Researcher: The target is bacterial tRNA(Ile)-lysidine synthase, possibly a single domain of it: MYRPIESNSADSENKVPVDNLLQKLHKNWEHYQLAVTAEDNRNSTAAKKPLTVIVCVSGGSDSVALLHLLERQRTLLNLEPHLLHFNHQLRLEAVQEQDFVRSLADQYEIPFHHKIAKHLKSGQPALQESAREWRIEESRKLLKYLGGGRIATGHQADDQLETLLLKLLRGTHISNLQGMQWTNEDFIRPLLNFRKTELQEYLKTNQLTWMEDTSNHSTAYLRNRVRLELIPLLEELTRQGLHSRINDLSEQSSLLREFLDSDYKNWQQNHKNPAADFQDVLPVKVLEQANDLLQQEILHNFITARTGQALSYRKLQNIFAQLRTGNNLWEIHLSQEWKIQKSGKNLCLWQNQQQ

The starting design is an 82-residue minibinder: MRVVRSDEDSPWELVRLEELPGGRVKVTFRRRASEDGEEVEVIQPEGFLLFPDRPGKDYEVIIDLEDDGVVWVTSRSVPRRR

Computed backbone of the complex, before any changes:
């Protein structure tokens, strides 16, 4: 005698969608104003048309989940999605990835755009940065062709943790410990507070597949070691709350950055005159009148504005150590191209022009 | 089946698509308003125009040439007509 299980209860349970992630996306969309463009601030007549959103899809779980979540909310958010895929390498895996991503666009009946990197190879680290810059530029070109809107990427909470840990290892100032922004010019990152495991479970629950990135095992040394070795160890040691603790620190860092930016701006207004251009010369007396934290900010901005170089906390402290000596003449090399010199009562920036 | 064309607003008209060894594709464009009809050829890698046959689906495909020589492809699946 068989057991008459009405597994219909299982069917009823499967009919309930995973609403929490959809609601979380919708909350992010409104709270972080992801739909607001610069065009919205200047062109009031475009307010009623659907928002064009270019969704960058590599075929990995994060990007596939982003696409699915936005597609499920297409009507509610009044979106016109376009799928953009970059084929960076001309190997068999790249063709499979492109075809997989095309099949997603087919399923959702959205336009599929793809571009294939055409560049000649150069030095390996510079090539990766050039490829990222190329993707950004090509994404903006497509957005302009489509008449404006937003460009969405699938960066998520684990990516943020990696970014923040890399900044810690590099030795950044406490006020500069921020990860990726929710919005940056034309780009939005709607998934920044989603865990990768949440996104993968969402895909599994919706019977969706994705492609694994086999390059995850290759050594782009530090970031891969952070992901594969450091983060698992930190999670073991903390047991729970690693992401929230690091994000809380990053949030406090952002608040400090806002305070310093405001305090620096107020300091500028109080010391502003046409002749007090701090491009190459900063009077030490003006610096010494500020509290210690503002002094660091003033010096950092003085150097960064001219050189484009972000200084580590230790380099800033080396400069302050020299200032404390009271010596009227010294110099510190900031890089191969730049040095900072004290001459009398002034700090001066000098560009090293070798022949 | 697929329908391949150039963007009507583009300064470039798609003239030819030719398969090459190794699955590459040679794409030929002509400047629309040029009296001498100068043509530009660009070689694209394997998979550039791979559109798998899918039941009940055809593709509308637009291929365009950017001023920097980059070729980009836009496609949309459409229901197959009867």
């Amino acid at each position: 005698m068989y057991r008459p299980i009405e597994s219909n209860s299982a069917d009823s349970e499967n009919k309930v969608p995973v609403d929490n992630l959809l609601q979380k996306l919708h909350k992010n969309w409104e709270h972080y104003q992801l739909a607001v463009t610069a065009e919205d601030n200047r062109n009031s007549t475009a307010a009623k048309k659907p928002l064009t959103v270019i969704v960058c899809v590599s075929g990995g779980s994060d990007s596939v989940a982003l696409l699915h979540l936005l597609e499920r909310q297409r009507t509610l958010l009044n979106l016109e999605p376009h799928l953009l895929h970059f084929n960076h390498q001309l190997r068999l895996e790249a063709v499979q990835e492109q075809d997989f991503v095309r099949s997603l666009a087919d399923q959702y009946e959205i336009p599929f755009h793809h571009k294939i990197a055409k560049h000649l190879k150069s030095g390996q680290p510079a090539l990766q940065e050039s490829a990222r810059e190329w993707r950004i530029e090509e994404s903006r070109k497509l957005l302009k062709y489509l008449g404006g809107g937003r460009i969405a990427t699938g960066h998520q909470a684990d990516d943020q943790l990696e970014t923040l840990l890399l900044k810690l290892l590099r030795g950044t100032h406490i006020s500069n410990l921020q990860g990726m922004q929710w919005t940056n010019e034309d780009f939005i990152r709607p998934l920044l507070n989603f865990r990768k495991t949440e996104l993968q479970e969402y895909l599994k629950t919706n019977q969706l597949t994705w492609m694994e990135d086999t390059s995850n095992h290759s050594t782009a040394y530090l970031r891969n070691r952070v992901r594969l070795e450091l983060i698992p160890l930190l999670e073991e040691l903390t047991r729970q709350g690693l992401h929230s603790r690091i994000n809380d620190l990053s949030e406090q860092s952002s608040l400090l950055r806002e305070f310093l930016d405001s305090d620096y701006k107020n300091w500028q207004q109080n010391h502003k005159n046409p002749a007090a251009d701090f491009q190459d010369v900063l009077p030490v007396k003006v610096l010494e009148q500020a509290n210690d934290l503002l002094q660091q900010e003033i010096l950092h901005n003085f150097i960064t504005a001219r050189t484009g170089q972000a200084l580590s906390y230790r380099k800033l402290q080396n400069i302050f150590a020299q200032l404390r000596t009271g010596n009227n003449l010294w110099e510190i090399h900031l890089s191969q191209e730049w040095k900072i010199q004290k001459s009398g009562k002034n700090l001066c920036l000098w560009q090293n022009q070798q022949q | 089946m697929r329908v391949v064309r150039s963007d009507e607003d583009s300064p470039w008209e798609l003239v030819r698509l030719e398969e090459l060894p190794g699955g590459r594709v040679k794409v030929t464009f002509r400047r629309r308003a040029s009296e001498d009809g100068e043509e530009v050829e660009v070689i694209q890698p394997e998979g550039f125009l791979l559109f798998p046959d899918r039941p009940g689906k055809d593709y509308e495909v637009i291929i365009d040439l950017e001023d920097d020589g980059v070729v980009w492809v836009t496609s949309r699946s459409v229901p197959r007509r009867r």

Where do they meet?

Modeller: Binder strand 6 pairs with the target strand around Phe112 and His114, while a binder loop and strand 5 face the target helix bearing Gln98, Arg102 and Asp106. All structures and outcomes here are computed predictions, not measurements.

Researcher: What does the binder mutation p.Phe51Pro do?

Modeller: It comes out ahead in the prediction and is kept. Like phenylalanine, proline rests against target Arg102, but it may stiffen the loop. Binder Phe48 gains contacts with target Ala94, Val95 and Gln98, although binder Arg54 loses its salt bridge to target Asp106.

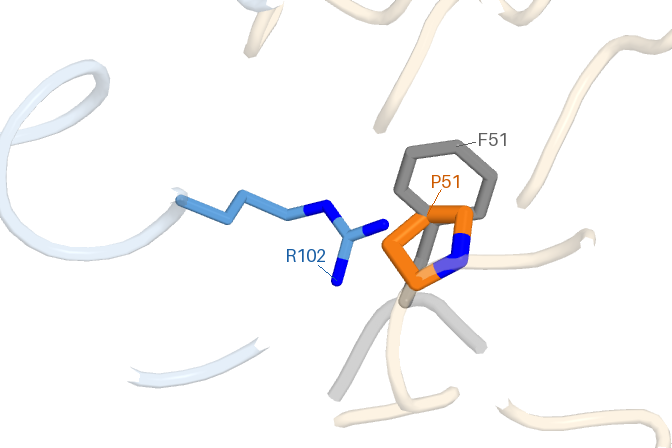
The mutation p.Phe51Pro beside target Arg102, with the old side chain gray, the new orange and the target blue. The close-ups each come from a single predicted structure, whose polar contacts are dashed; a bond that most other predictions lack is treated as absent in the text.

Researcher: Building on that, what about p.Leu50Asp, p.Tyr59Lys and p.Glu66Trp?

Modeller: Predicted affinity decreases sharply, and the binder cannot be placed reliably. In strand 5, Tyr59 otherwise hydrogen-bonds to target Asp106, and Glu66 pairs with target Lys115 and Lys141. Either loss could matter, as could the new loop charge.

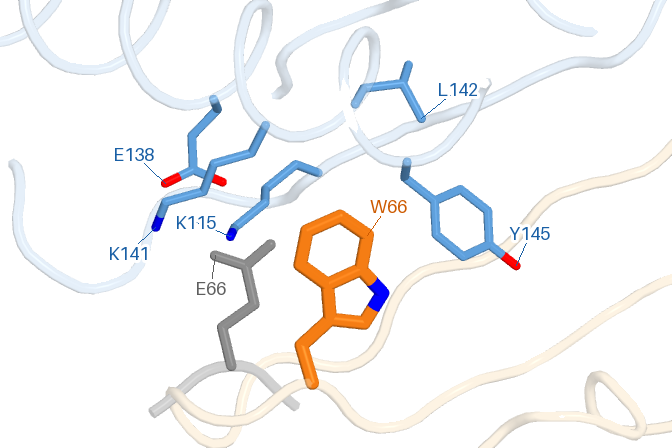
The mutation p.Glu66Trp with target Lys115, Glu138 and Lys141.

Researcher: And p.Asp7Glu, p.Phe48Tyr and p.Glu66Ile?

Modeller: This variant is expected to be a weaker binder. Glu7 retains the hydrogen bond to target Tyr145, and Tyr48 trades target Asn87 and Ala94 for Ile116. Isoleucine cannot make Glu66's salt bridges, a possible cause that is not isolated.

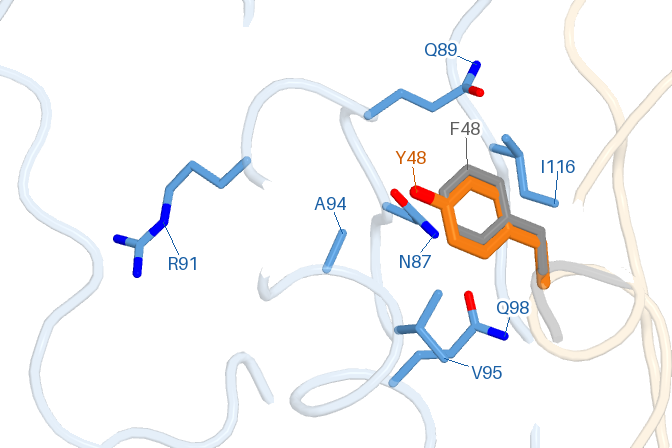
The mutation p.Phe48Tyr among target Asn87, Gln89, Val95 and Ile116.

Researcher: What about p.Val71Leu in strand 6?

Modeller: Predicted affinity is about unchanged, so the best design so far stands. Leucine adds side-chain contact with target Ile116, while the backbone hydrogen bond to that residue forms either way.

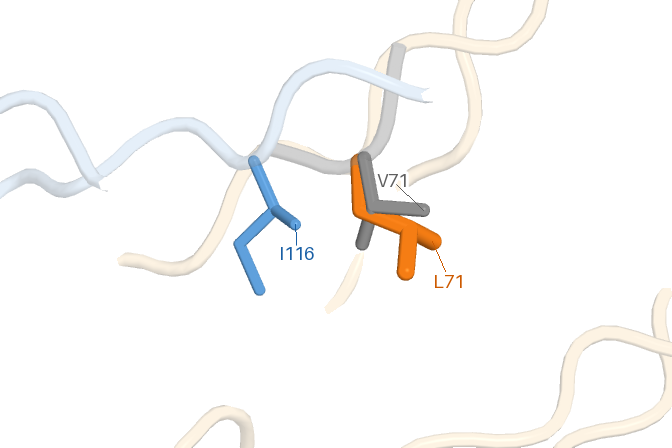
The mutation p.Val71Leu beside target Ile116.

Researcher: How do p.Asp7Phe, p.Phe48Tyr and p.Leu49Ser fare?

Modeller: These loop mutations are predicted to impair binding severely, leaving no dependable pose. Phenylalanine cannot reproduce aspartate's hydrogen bonding beside target Tyr145, and serine removes nonpolar bulk near target His114 and Ile116, but the blame cannot be divided.

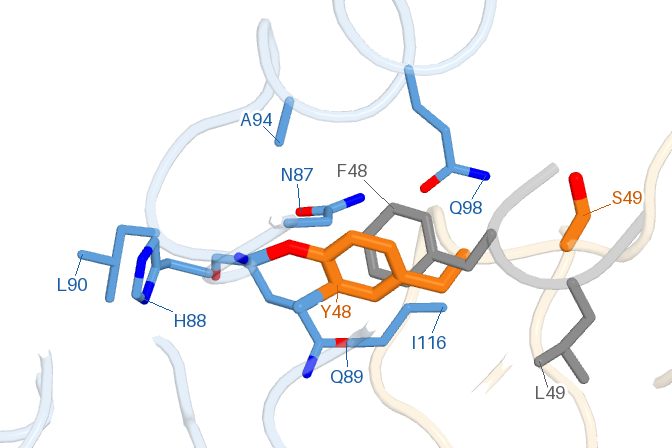
The mutations p.Phe48Tyr and p.Leu49Ser near target Asn87, Gln98 and Ile116.

Researcher: And p.Lys57Arg, p.Val70Ser and p.Val71Leu?

Modeller: Predicted affinity increases, and all three carry forward. Ser70 exchanges valine's contact with target Trp134 for a hydrogen bond to target Lys115. Arg57 touches target Asp106 without lysine's salt bridge, and Leu71 keeps its backbone bond. Binder Trp72 gains contacts with target Leu84, His114 and Glu138, perhaps outweighing the salt bridges that binder Glu66 loses. No single mutation can claim the gain.

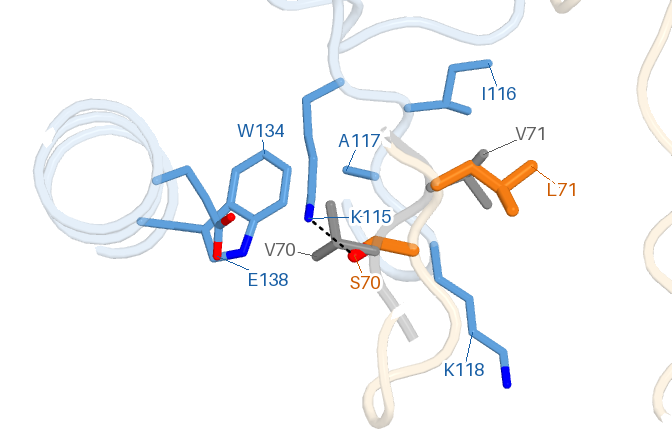
The mutations p.Val70Ser and p.Val71Leu with target Lys115, Ile116 and Trp134.

Researcher: What follows from p.Arg57Tyr, p.Gly69Asp and p.Arg76Gln?

Modeller: The variant is inferior by the score. Tyr57 loses touch with target Asp106, Asp69 gives up a glancing contact with target Lys118, and Gln76 stays against target Pro111. All three make the binder more negative, which may contribute.

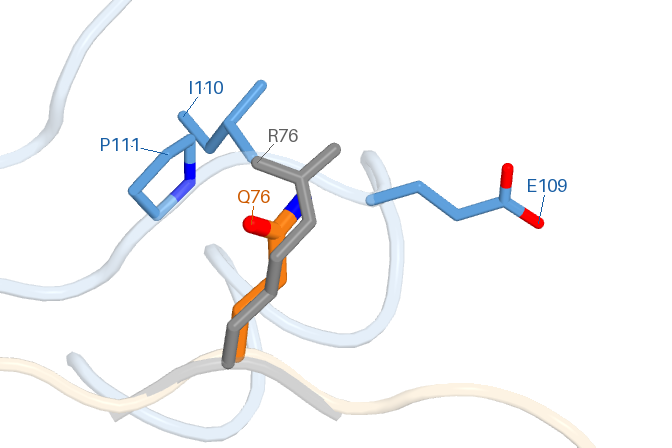
The mutation p.Arg76Gln near target Glu109, Ile110 and Pro111.

Researcher: What about p.Pro11Phe, p.Phe48Asp and p.Arg54Lys?

Modeller: They come out far behind in the prediction, with no trustworthy placement. Beforehand, Pro11 has no stable target contact and Arg54 only grazes the helix, whereas Phe48 lies against target Asn87, Leu90 and Val95. A short acid plausibly suits that partly nonpolar patch poorly, though it is not tested alone.

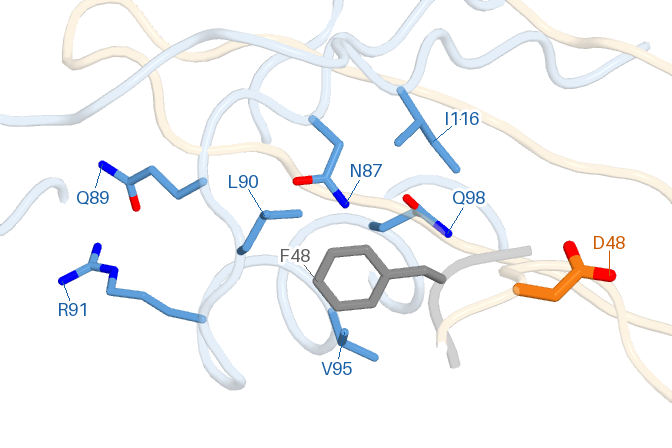
The mutation p.Phe48Asp, laid onto the earlier design's pose, near target Asn87, Leu90 and Val95.

Researcher: And p.Trp72Phe by itself?

Modeller: Predicted affinity decreases greatly. The smaller ring on strand 6 keeps target Lys115 and Leu142 and meets His113, but loses Leu84, His114 and a hydrogen bond to Glu138. Tryptophan's breadth, and possibly its ring NH, appear important.

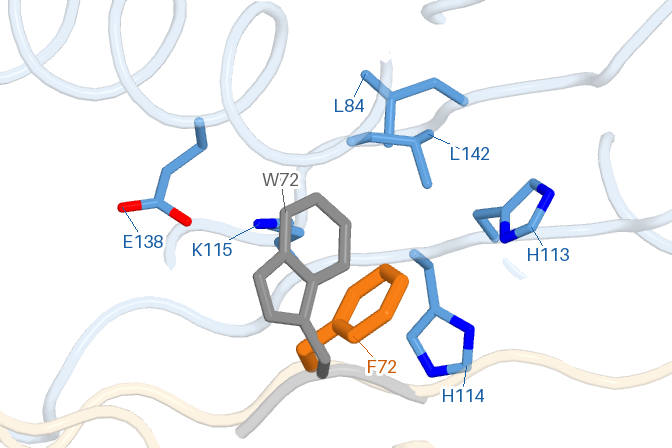
The mutation p.Trp72Phe among target Leu84, Lys115, Glu138 and Leu142.

Researcher: What does p.Pro51Glu do?

Modeller: It is expected to give a much weaker binder. Glutamate adds a salt bridge to target Arg102 but also approaches negatively charged target Asp106. Repulsion and the loss of proline's rigidity may outweigh the new pairing.

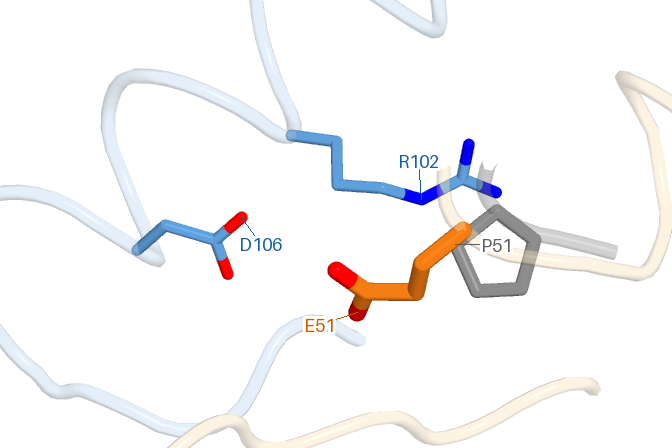
The mutation p.Pro51Glu with target Arg102 and Asp106.

Researcher: And the charge reversal p.Glu46Arg?

Modeller: It comes out about level in the prediction and is not kept. This loop glutamate only brushes target Val95, and arginine finds no lasting partner.

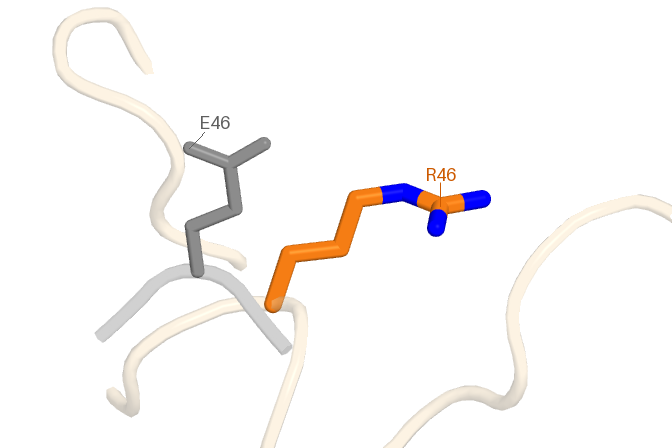
The mutation p.Glu46Arg, with no target residue close enough to draw.

Researcher: How about p.Val73Ser?

Modeller: It is predicted to impair binding greatly. The backbone bond and contact with target His114 survive, but the pose shifts, costing binder Ser70 its hydrogen bond and binder Trp72 part of its packing. Valine's preference for strands may keep this segment aligned.

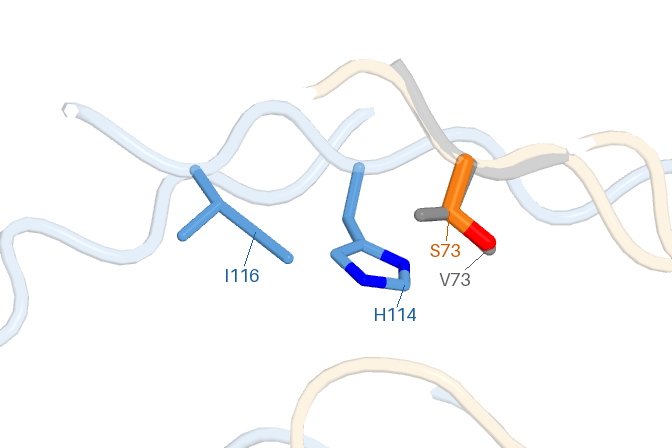
The mutation p.Val73Ser beside target His114 and Ile116.

Researcher: And p.Phe48Met?

Modeller: Predicted affinity holds roughly steady, and phenylalanine stays. Methionine still meets target Asn87 and Val95, swaps Leu90 for Ile116, and preserves the backbone bonds to Gln98 and His114. An aromatic ring seems dispensable here.

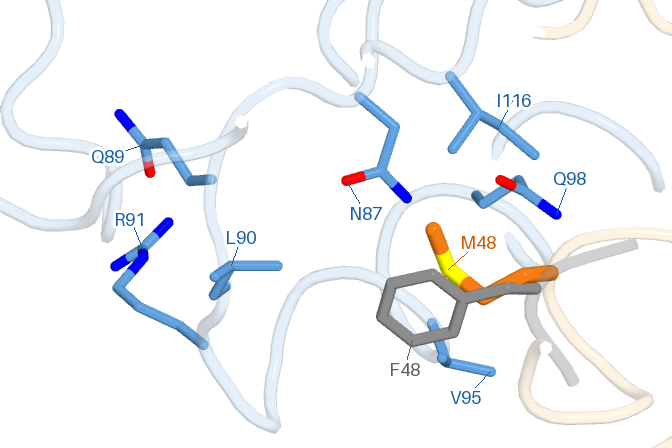
The mutation p.Phe48Met among target Asn87, Leu90, Val95 and Ile116.

Researcher: What about p.Glu46Arg, p.Gly47Ala and p.Phe48Arg together?

Modeller: This variant is superior by the score and becomes the best design so far. Arg48 leaves target Leu90 and Val95, lies along Ile116 and hydrogen-bonds to the backbone of Asn87, as its long stem and polar tip allow. Ala47 retains the backbone bond to target Gln98. Arg46 has no stable partner and is neutral alone, suggesting the other mutations matter more, though neither is isolated.

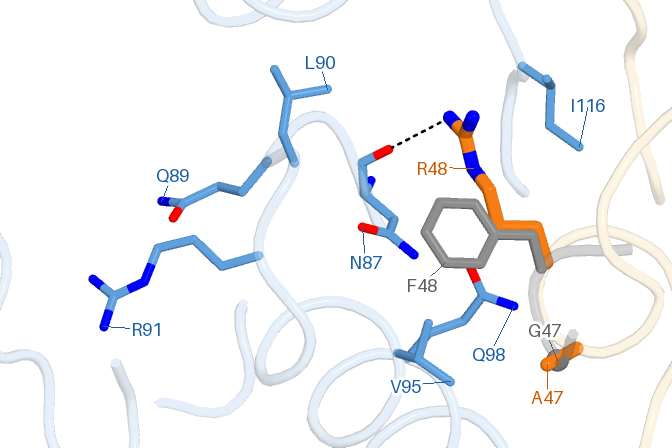
The mutations p.Phe48Arg and p.Gly47Ala near target Asn87, Gln98 and Ile116.

Researcher: What happens with p.Tyr59Ala?

Modeller: Predicted affinity decreases. Tyrosine lies against target Arg102 and Asp106 and hydrogen-bonds to the latter. Alanine appears too short to reach either.

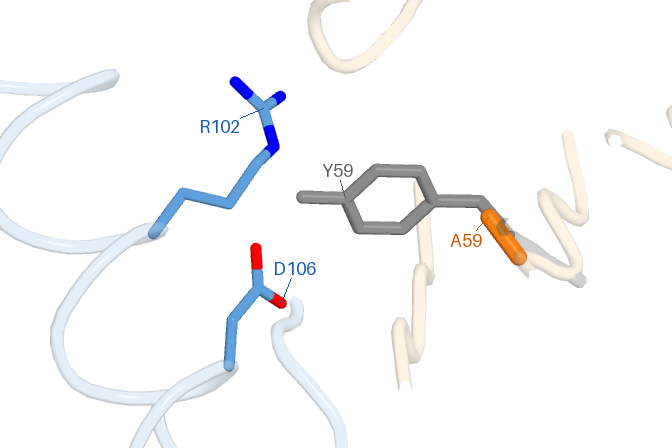
The mutation p.Tyr59Ala facing target Arg102 and Asp106.

Researcher: And p.Thr74Ile?

Modeller: It falls far behind in the prediction. Isoleucine still touches target His113 but lacks the hydroxyl to hydrogen-bond with it. Binder Trp72 rearranges its contacts and binder Ser70 loses its bond, so threonine may help position the strand.

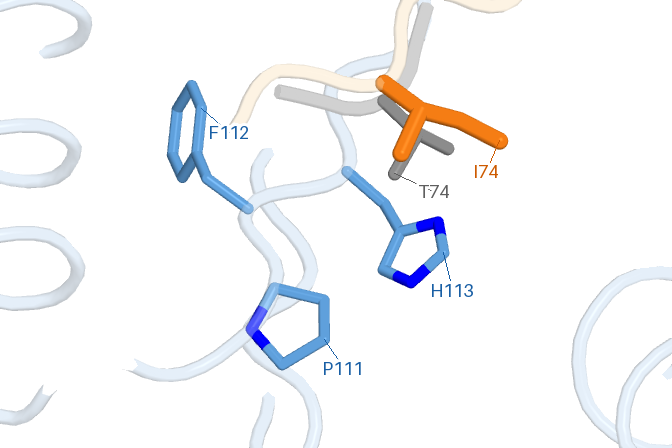
The mutation p.Thr74Ile beside target Pro111, Phe112 and His113.

Researcher: How does p.Leu71Phe fare?

Modeller: It is expected to be a weaker binder. Phenylalanine keeps the backbone bond to target Ile116 and adds side-chain contact there, so the contacts do not explain the decline.

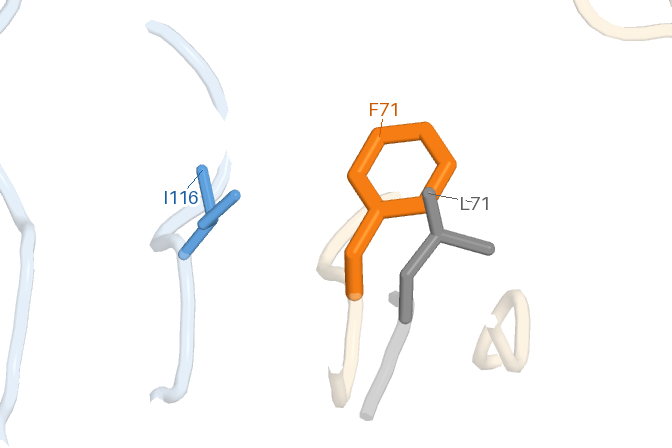
The mutation p.Leu71Phe beside target Ile116.

Researcher: Which design is best overall?

Modeller: The one carrying p.Glu46Arg, p.Gly47Ala, p.Phe48Arg, p.Phe51Pro, p.Lys57Arg, p.Val70Ser and p.Val71Leu. It comes out far ahead of the start in the prediction, with a confidently modelled interface: MRVVRSDEDSPWELVRLEELPGGRVKVTFRRRASEDGEEVEVIQPRARLLPPDRPGRDYEVIIDLEDDGSLWVTSRSVPRRR

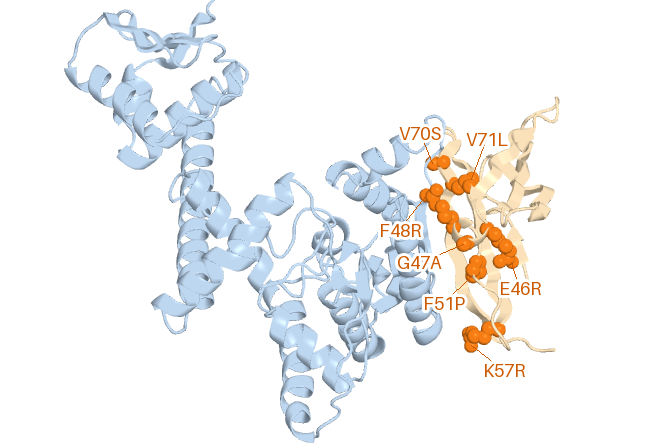
The final complex, with the target pale blue, the binder pale orange and side chains that differ from the start as orange spheres.

Researcher: So what does this target want from a binder?

Modeller: The predictions favor a binder strand paired with target Phe112 to Ile116, carrying broad tryptophan at 72, strand-forming valine at 73 and hydrogen-bonding threonine at 74. Against target Arg102 and Asp106, they favor rigid proline at binder position 51 and tyrosine at 59. Binder position 48 seems to suit a large side chain with nonpolar surface. Arginine there and serine at 70 are favored, but only as parts of combinations.

The predictions argue against shrinking binder residues 59 or 72, and against glutamate at 51, phenylalanine at 71, serine at 73, isoleucine at 74 and, less certainly, aspartate at 48. They appear to favor preserving the fit of the strand and loop over simply adding a contact or salt bridge.